# Designing a minibinder for nucleoid-associated protein IPI35_09615

The target is nucleoid-associated protein IPI35_09615 from a Deltaproteobacteria bacterium, possibly just one domain of it.

Target sequence: MNNLGSMMQGLQQNMMRIKAEAEAAEVEGSAGGGLVTVVATGGQQVLSVRISPAAMDDREMLEDLIVAATNNALTKGKELMAQKLSALTGGLPLPPGLL

Starting binder, 83 residues: SKEEKKKKAINAAAIKLFPFYIFVSDEPLRKELQKLFEKGIDTLDDLEKVFQVYYNRYKEEGNDEGARFLEEEKERQKKIVNQ

Backbone model:
């Protein structure tokens, strides 16, 4: 007799592996045409910030560019996670805001 | 048989919802869903409980669009199960 709980265990292990790989995968955000770039992960961890010397002339502008590049990178990380989830559900449209 | 078709439809719907449970990052929500899936999704009532957990989460976050999507998806699956 086929057991749904048993099939779910196998699916869970494979899906947890896919989730962990996506959480570790790196994405890049940028602002100011590349004056600031940020590397983050699908798991919402910021790994690095790179600032062009040209961005150093105006501190308040630089601070704004860092915020923008960081948010851009973190958004791309969420999009990566959403893409992986969509692939696992066979393309079921994801409601906005589901993590 | 008709009963076998209903069970297959319930299983298919549960499988579609399972990845959402895996990707949930909120531990209390994940544990609530884990209880439902470990108990087994054998009836339409069981399936509706899973939908209700997701629906409640969207309402708590003020995401009415997500809540509407869940309600529409639930009704679609109920129609398939009752065919």
């Amino acid at each position: 007799m086929n057991n749904l709980g048993s099939m779910m265990q196998g699916l869970q292990q494979n899906m947890m592996r896919i989730k962990a790989e996506a959480e570790a995968a790196e994405v890049e955000g940028s602002a100011g045409g590349g004056l600031v770039t940020v590397v983050a992960t699908g798991g919402q961890q910021v790994l690095s910030v790179r600032i062009s010397p040209a961005a150093m002339d105006d501190r308040e502008m630089l601070e704004d560019l860092i915020v923008a590049a960081t948010n851009n990178a973190l958004t791309k990380g969420k999009e990566l996670m959403a893409q992986k989830l969509s692939a696992l559900t066979g393309g079921l449209p994801l409601p906005p805001g589901l993590l | 048989s008709k009963e076998e078709k209903k069970k297959k439809a319930i299983n298919a719907a549960a499988i579609k919802l399972f990845p959402f449970y895996i990707f949930v990052s909120d531990e209390p929500l994940r544990k609530e869903l884990q209880k439902l899936f470990e108990k087994g999704i054998d009836t339409l009532d069981d399936l509706e409980k899973v939908f209700q957990v997701y629906y409640n989460r969207y309402k708590e976050e003020g995401n009415d669009e997500g809540a509407r999507f869940l309600e529409e998806e639930k009704e679609r699956q109920k129609k398939i199960v009752n065919q």

All structures and binding effects here are computed rather than measured, and could be mistaken.

The binder's helix 1 lays F18 and I22 against the target's N-terminal helix and F20 against its C-terminal helix and tail, while P19 and F23 reach both helices. Binder Y58, N63 and F69 meet the tail. The starting design is the first running best.

## The rim of the interface

Q: Binder Y21, in helix 1, grazes target Q12. Is Y21K a predicted upgrade over the running best for binding?

A: No, it's a predicted downgrade, and the variant has no reliable pose. So light a contact explains little, though the ring may support the binder's own packing.

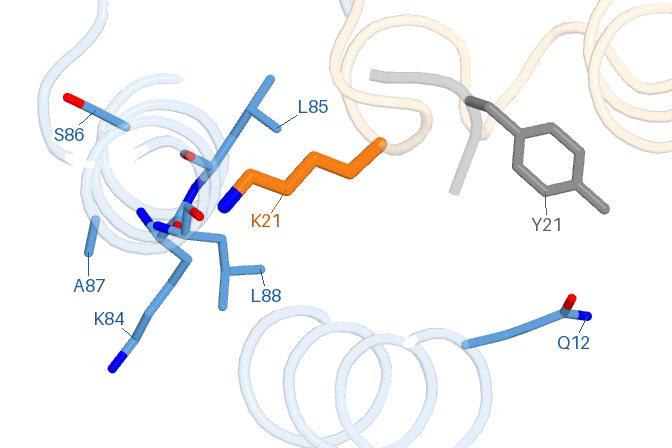
Y21K laid onto the earlier pose near target Q12 and K84 to L88, with the old side chain gray, the new one orange and target residues blue. Here and below, any dashes link polar atoms that lie close in one sampled model; the discussion ignores those that don't recur across predictions.

Q: Binder E61, in helix 3, has no lasting target contact. Which direction does predicted affinity move with E61M?

A: Nowhere; it stays about level. Methionine reaches target G97, but a glycine probably offers too little surface to matter.

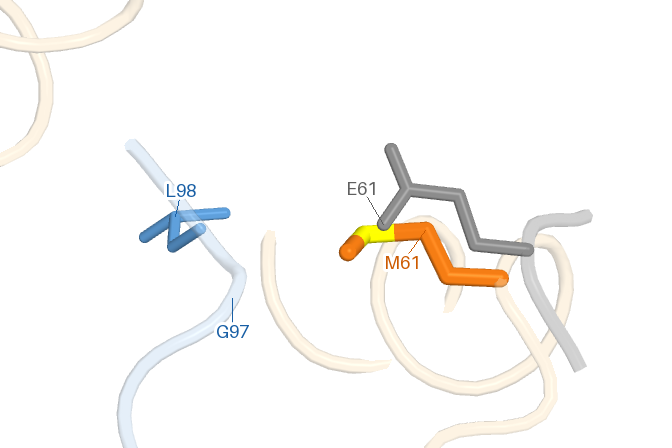
E61M beside target G97 and L98.

Q: Binder I41, in a loop, rests against target L4. Rate I41V as positive, negative or null for predicted affinity.

A: Negative, most likely. The model cannot place this variant with confidence. Valine is one carbon shorter and may cover the leucine less well.

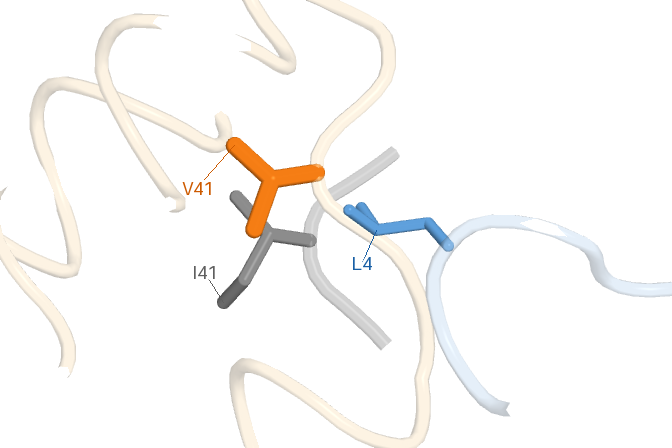
I41V beside target L4.

Q: Binder K7, in helix 1, makes no stable contact, and G66, in helix 4, brushes target P95. Is K7Q+G66A a predicted upgrade?

A: Yes, it's a predicted upgrade and becomes the running best. Binder Q7 stays clear of the target, A66 packs against target P95, and binder I15 gains target L4. Alanine supplies a methyl group and generally steadies helices, which may help, but neither replacement is tested alone.

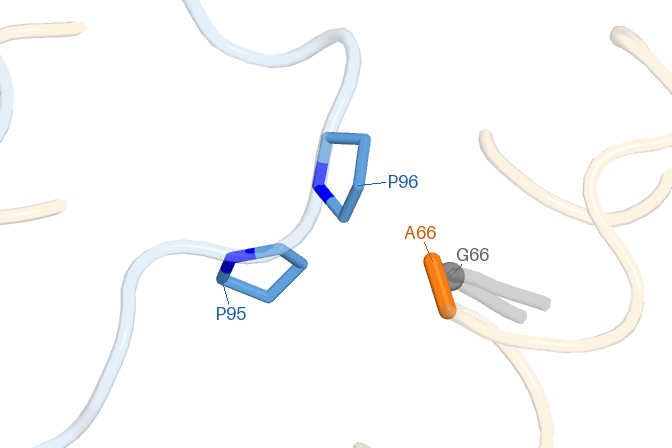
G66A beside target P95 and P96.

## The hydrophobic centre and its flanks

Q: Binder R30, in helix 2, now has no consistent contact, and I41 only skims target L4. Which way does computed affinity move with R30Y+I41Y?

A: Steeply downward, with no dependable pose. The old contacts are too sparse to explain this; either ring could be hard to accommodate.

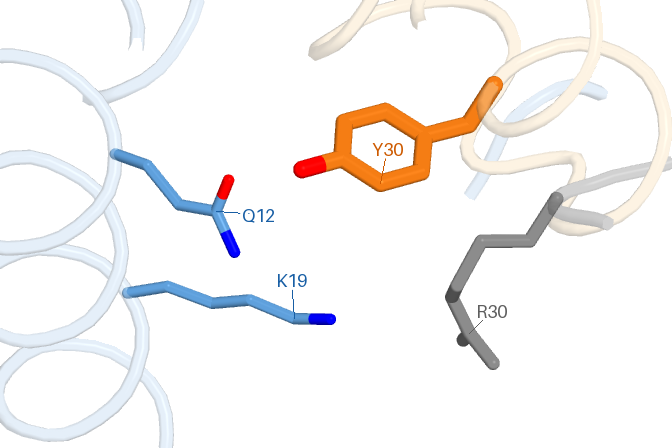
R30Y laid onto the earlier pose near target Q12 and K19.

Q: In binder helix 1, N11 touches target L4, and F20 spans target L85, T89, L92, L94, P95 and L98. How does N11L+F20L rate for predicted affinity?

A: Null, most likely, so the running best stays. Binder L11 keeps target L4, but L20 holds only target L85, and binder I15 and F37 lose target L4 and M8 respectively. The contacts don't explain the even result, although a leucine beside target L4 might offset some loss.

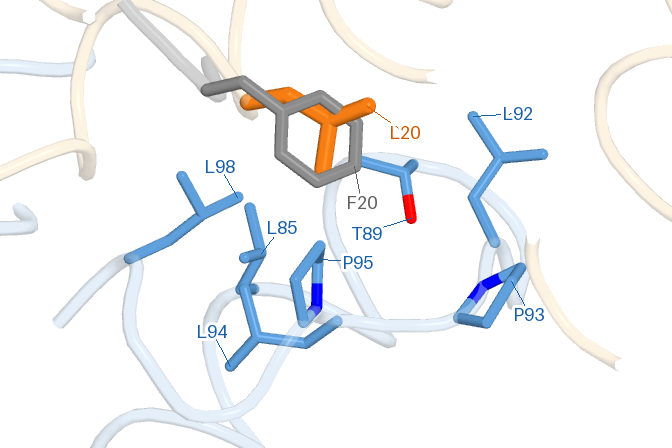
F20L with target L85, T89 and the tail from L92 to L98.

Q: Binder P19, in helix 1, nestles among target M15, L88 and T89, while R30 has no firm contact. Is P19F+R30W an upgrade for predicted binding?

A: No, it's a large predicted downgrade, and no convincing pose emerges. Phenylalanine may overfill the space between the target helices, though the tryptophan could also be responsible.

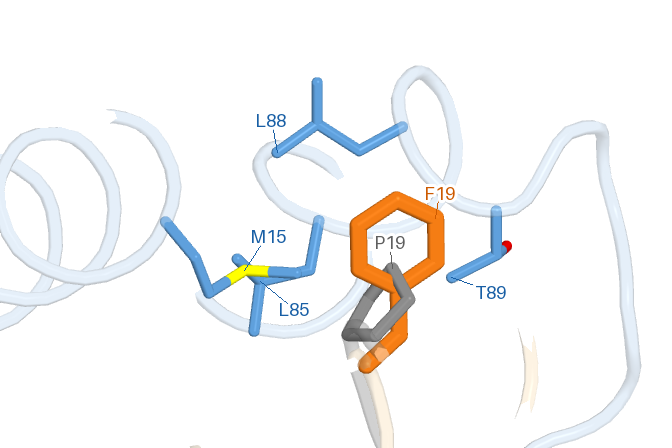
P19F among target M15, L85, L88 and T89.

Q: Binder K16, in helix 1, lightly touches target T89, and V24, in the next loop, grazes target K19 and L98. Where does modelled affinity go with K16H+V24D?

A: Far downward, leaving the pose uncertain. Aspartate could in principle pair with target K19, but a charge beside target L98 may be costly. Histidine's share is unknown.

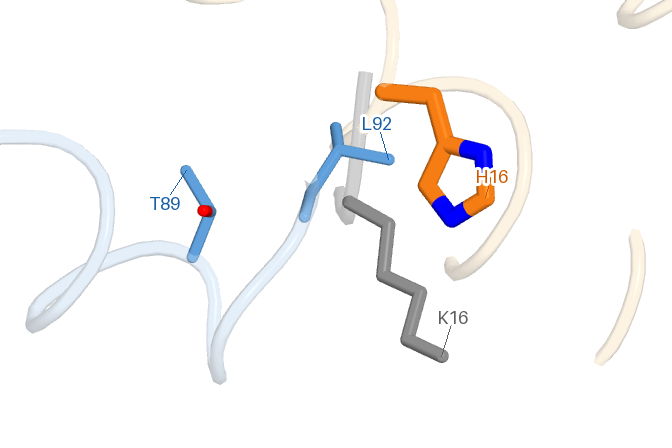
K16H near target T89 and L92.

Q: Binder I22, in helix 1, contacts target Q12, M15 and M16 and makes a backbone hydrogen bond to target K19. Binder loop residue N63 hydrogen-bonds to the backbone of target P96. What is the predicted rating for I22Y+N63Q?

A: Strongly negative, most likely, with no trustworthy placement. Tyrosine may crowd the target helix, and the longer glutamine may misplace the hydrogen bond; the effects cannot be separated.

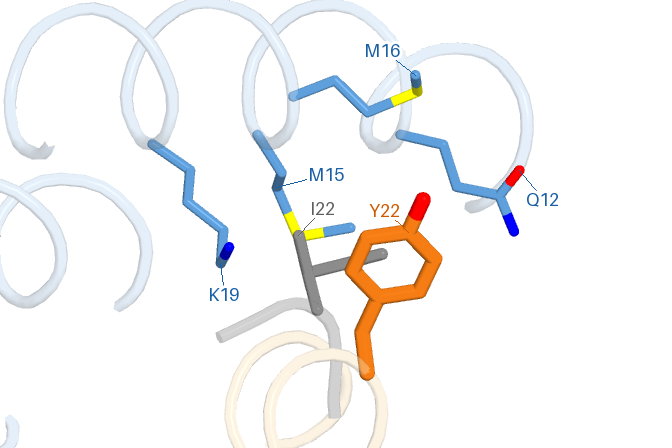
I22Y against target Q12, M15, M16 and K19.

Q: Binder P19 sits against target M15, L88 and T89, and loop residue D42 hydrogen-bonds to target N2. Is P19E+D42S a predicted upgrade?

A: No, it's a steep downgrade in the prediction, which settles on no pose. Glutamate would put a charge in a largely nonpolar niche, while serine may give up the hydrogen bond. Either could contribute.

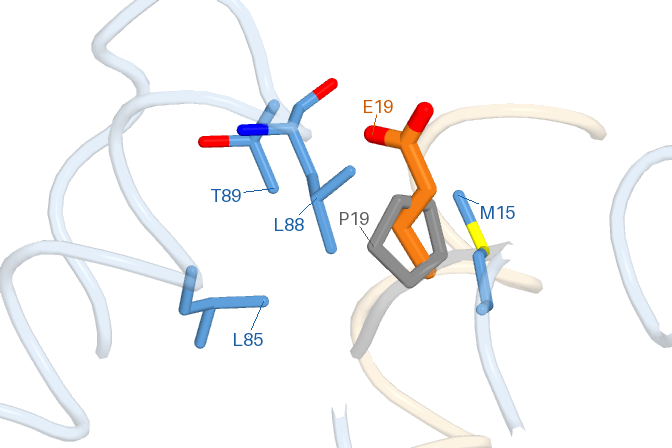
P19E among target M15, L85, L88 and T89.

Q: Binder F20 covers target L85, T89 and four tail residues. Which direction does expected affinity move with F20R?

A: Sharply downward, and the binder has no well-defined position. This leucine-rich pocket probably accepts a nonpolar side chain much more readily than a charged one.

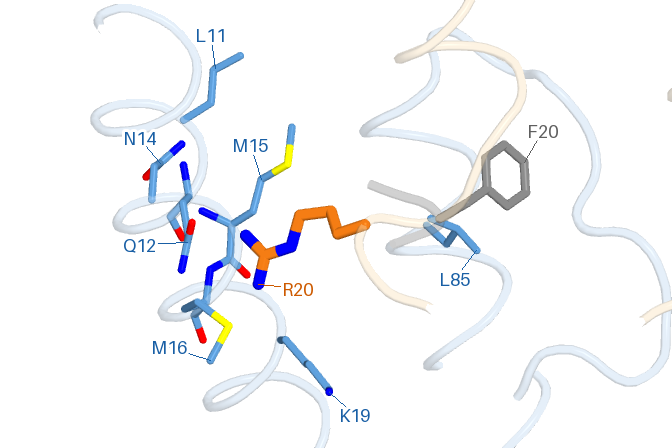
F20R laid onto the earlier pose, with target L11, Q12, M15, K19 and L85 among the residues drawn.

## Around the target's tail

Q: Binder Y54, in helix 3, leans on target L98. Rate Y54W for predicted affinity.

A: Positive, most likely, and it joins the running best. Tryptophan itself only brushes target L98, and binder P19 and Y58 lose their packing with target L88 and L98 respectively. However, binder F20 gains target P93, Y21 hydrogen-bonds to target Q12, and S25 forms a backbone-to-backbone hydrogen bond with target L98. The larger ring may help indirectly by reseating the tail.

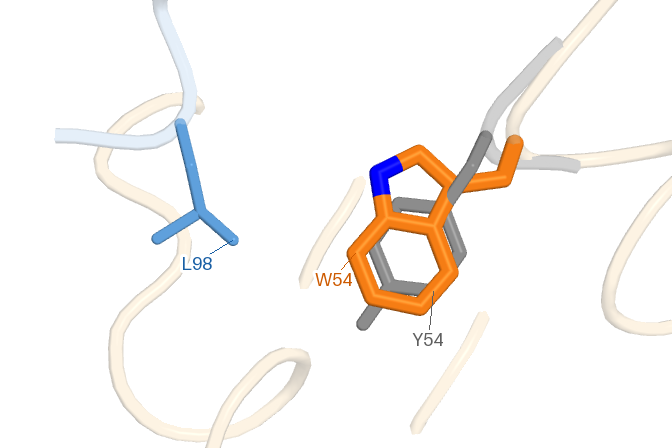
Y54W beside target L98, with the old binder laid onto the new pose.

Q: Binder K16 now lies against target L92, and F20 contacts target L85, T89, L92 through P95, and L98. Is K16T+F20L a predicted upgrade?

A: No, it's a major predicted downgrade. Binder T16 hardly reaches target L92, and L20 keeps only target L85 and T89. Binder N11 loses target L4, F23 loses target K84, and S25 loses its backbone-to-backbone bond. Shortening both side chains may release the tail, but F20L is tolerated in the earlier pairing, so it cannot simply take the blame.

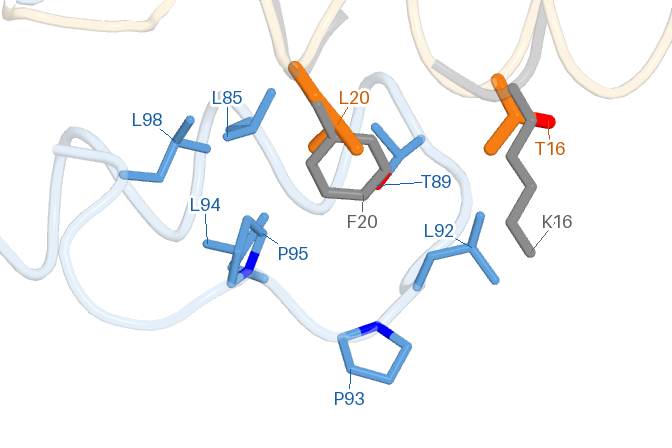
K16T+F20L with target L85, T89 and the tail from L92 to L98.

## The target's N-terminal helix and tail

Q: Binder F18, in helix 1, presses on target M8, L11, Q12 and M15, while Y58, in helix 3, skims target G97 and L98. Which way does predicted affinity move with F18Y+Y58H?

A: A long way downward, without a credible pose. The added hydroxyl may suit this mostly oily patch poorly, though the histidine may also matter.

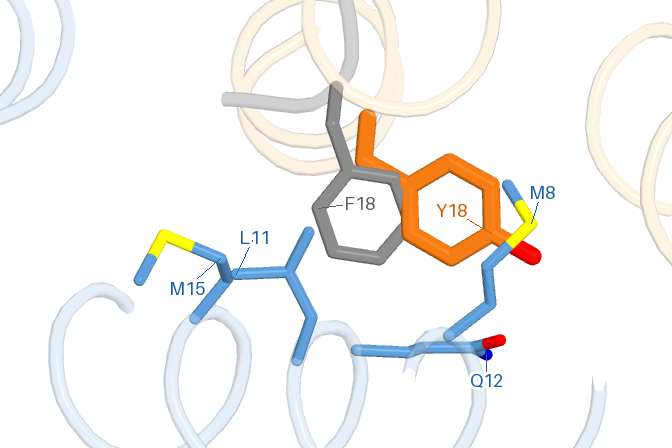
F18Y against target M8, L11, Q12 and M15.

Q: Binder K16 rests on target L92, and E38, in helix 2, grazes target Q12. Rate K16F+E38T for computed affinity.

A: Strongly negative, most likely, and the pose is unresolved. Lysine's flexible stem may fit beside the leucine better than a rigid ring, and threonine may weaken helix 2. Neither idea is tested separately.

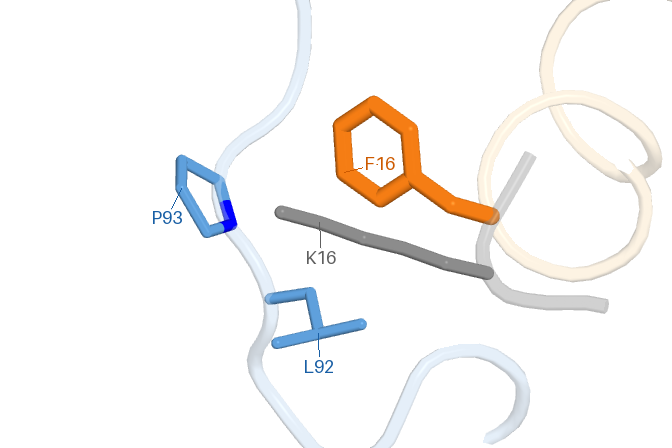
K16F near target L92 and P93.

Q: In binder helix 2, R30 now touches target M16 and lies near the like-charged target K19, while Q34 contacts target Q12. Is R30D+Q34H a predicted upgrade?

A: No, it's a large predicted downgrade with no secure pose. Aspartate should remove the repulsion, but it is short and a poor helix former. That, or the histidine, may outweigh any benefit.

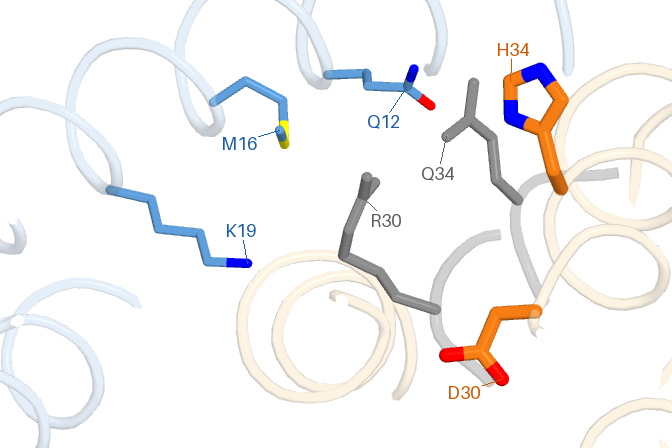
R30D+Q34H laid onto the earlier pose near target Q12, M16 and K19.

Q: Binder loop residue S25 hydrogen-bonds to the backbone of target L98 and L99, including a backbone-to-backbone bond with L98, and packs against L99. Where does modelled affinity go with S25P?

A: Steeply downward. Proline retains only the packing against target L99. Binder F20 loses target P93 and P95, and Y21 loses its bond to target Q12, although binder P19 regains target L88 and Y58 packs and hydrogen-bonds with target L98. Proline has neither a backbone NH nor a hydroxyl, so it probably cannot anchor the tail as serine does.

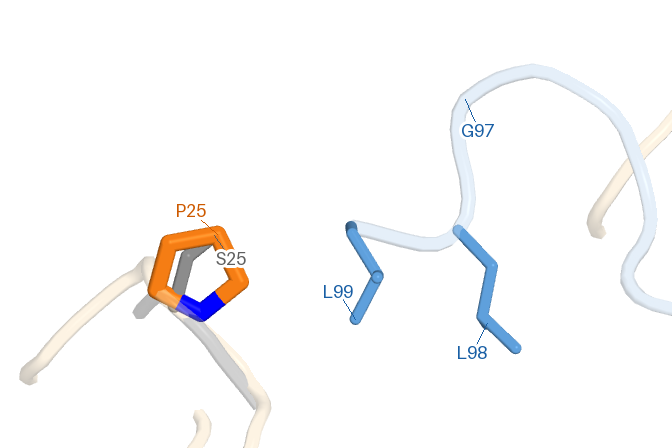
S25P beside target G97, L98 and L99.

Q: Binder F18 lies across target M8, L11, Q12 and M15. Rate F18L for predicted affinity.

A: Strongly positive, most likely, and it becomes the running best. Leucine keeps target M8, L11 and M15 but leaves polar Q12. Binder P19 regains target L88, while F20 loses target L85 and P93, and F69 loses target P96. Since contacts shrink overall, the gain may come from a smaller, fully nonpolar side chain letting the helices seat better.

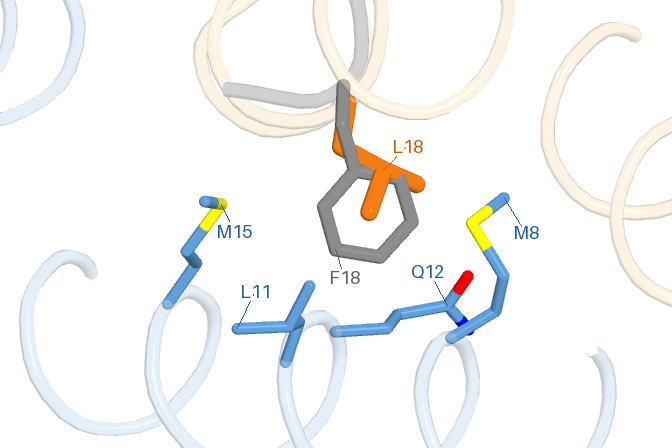
F18L against target M8, L11, Q12 and M15.

## The complete interface

The best design overall carries K7Q+F18L+Y54W+G66A. It is predicted to bind far better than the start, with a confidently modelled interface.

Final sequence: SKEEKKQKAINAAAIKLLPFYIFVSDEPLRKELQKLFEKGIDTLDDLEKVFQVWYNRYKEEGNDEAARFLEEEKERQKKIVNQ

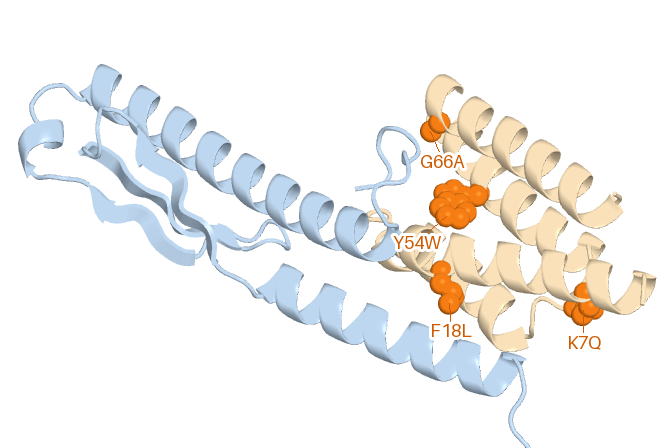
The final complex, with the target pale blue, the binder pale orange and side chains that differ from the start as orange spheres.

The predictions favor a nonpolar centre on binder helix 1. Position 18 prefers leucine to phenylalanine against target M8, L11 and M15. Compact P19, branched I22 and aromatic F23 fill the space along the target helices, although F23 is never varied. Position 20 calls for a hydrophobic side chain, with phenylalanine reaching further along the tail than leucine.

Around that centre, the models favor binder S25 for hydrogen bonds to the tail's backbone, tryptophan at 54, and alanine at 66 together with Q7. They also support keeping binder Y21, which bonds to target Q12, and I41.

The predictions disfavor arginine at binder position 20, lysine at 21, proline at 25 and valine at 41. Charge at 19 or 24, aromatic rings at 19 or 22, and replacements of K16 or R30 also look risky, though that evidence comes only from paired replacements.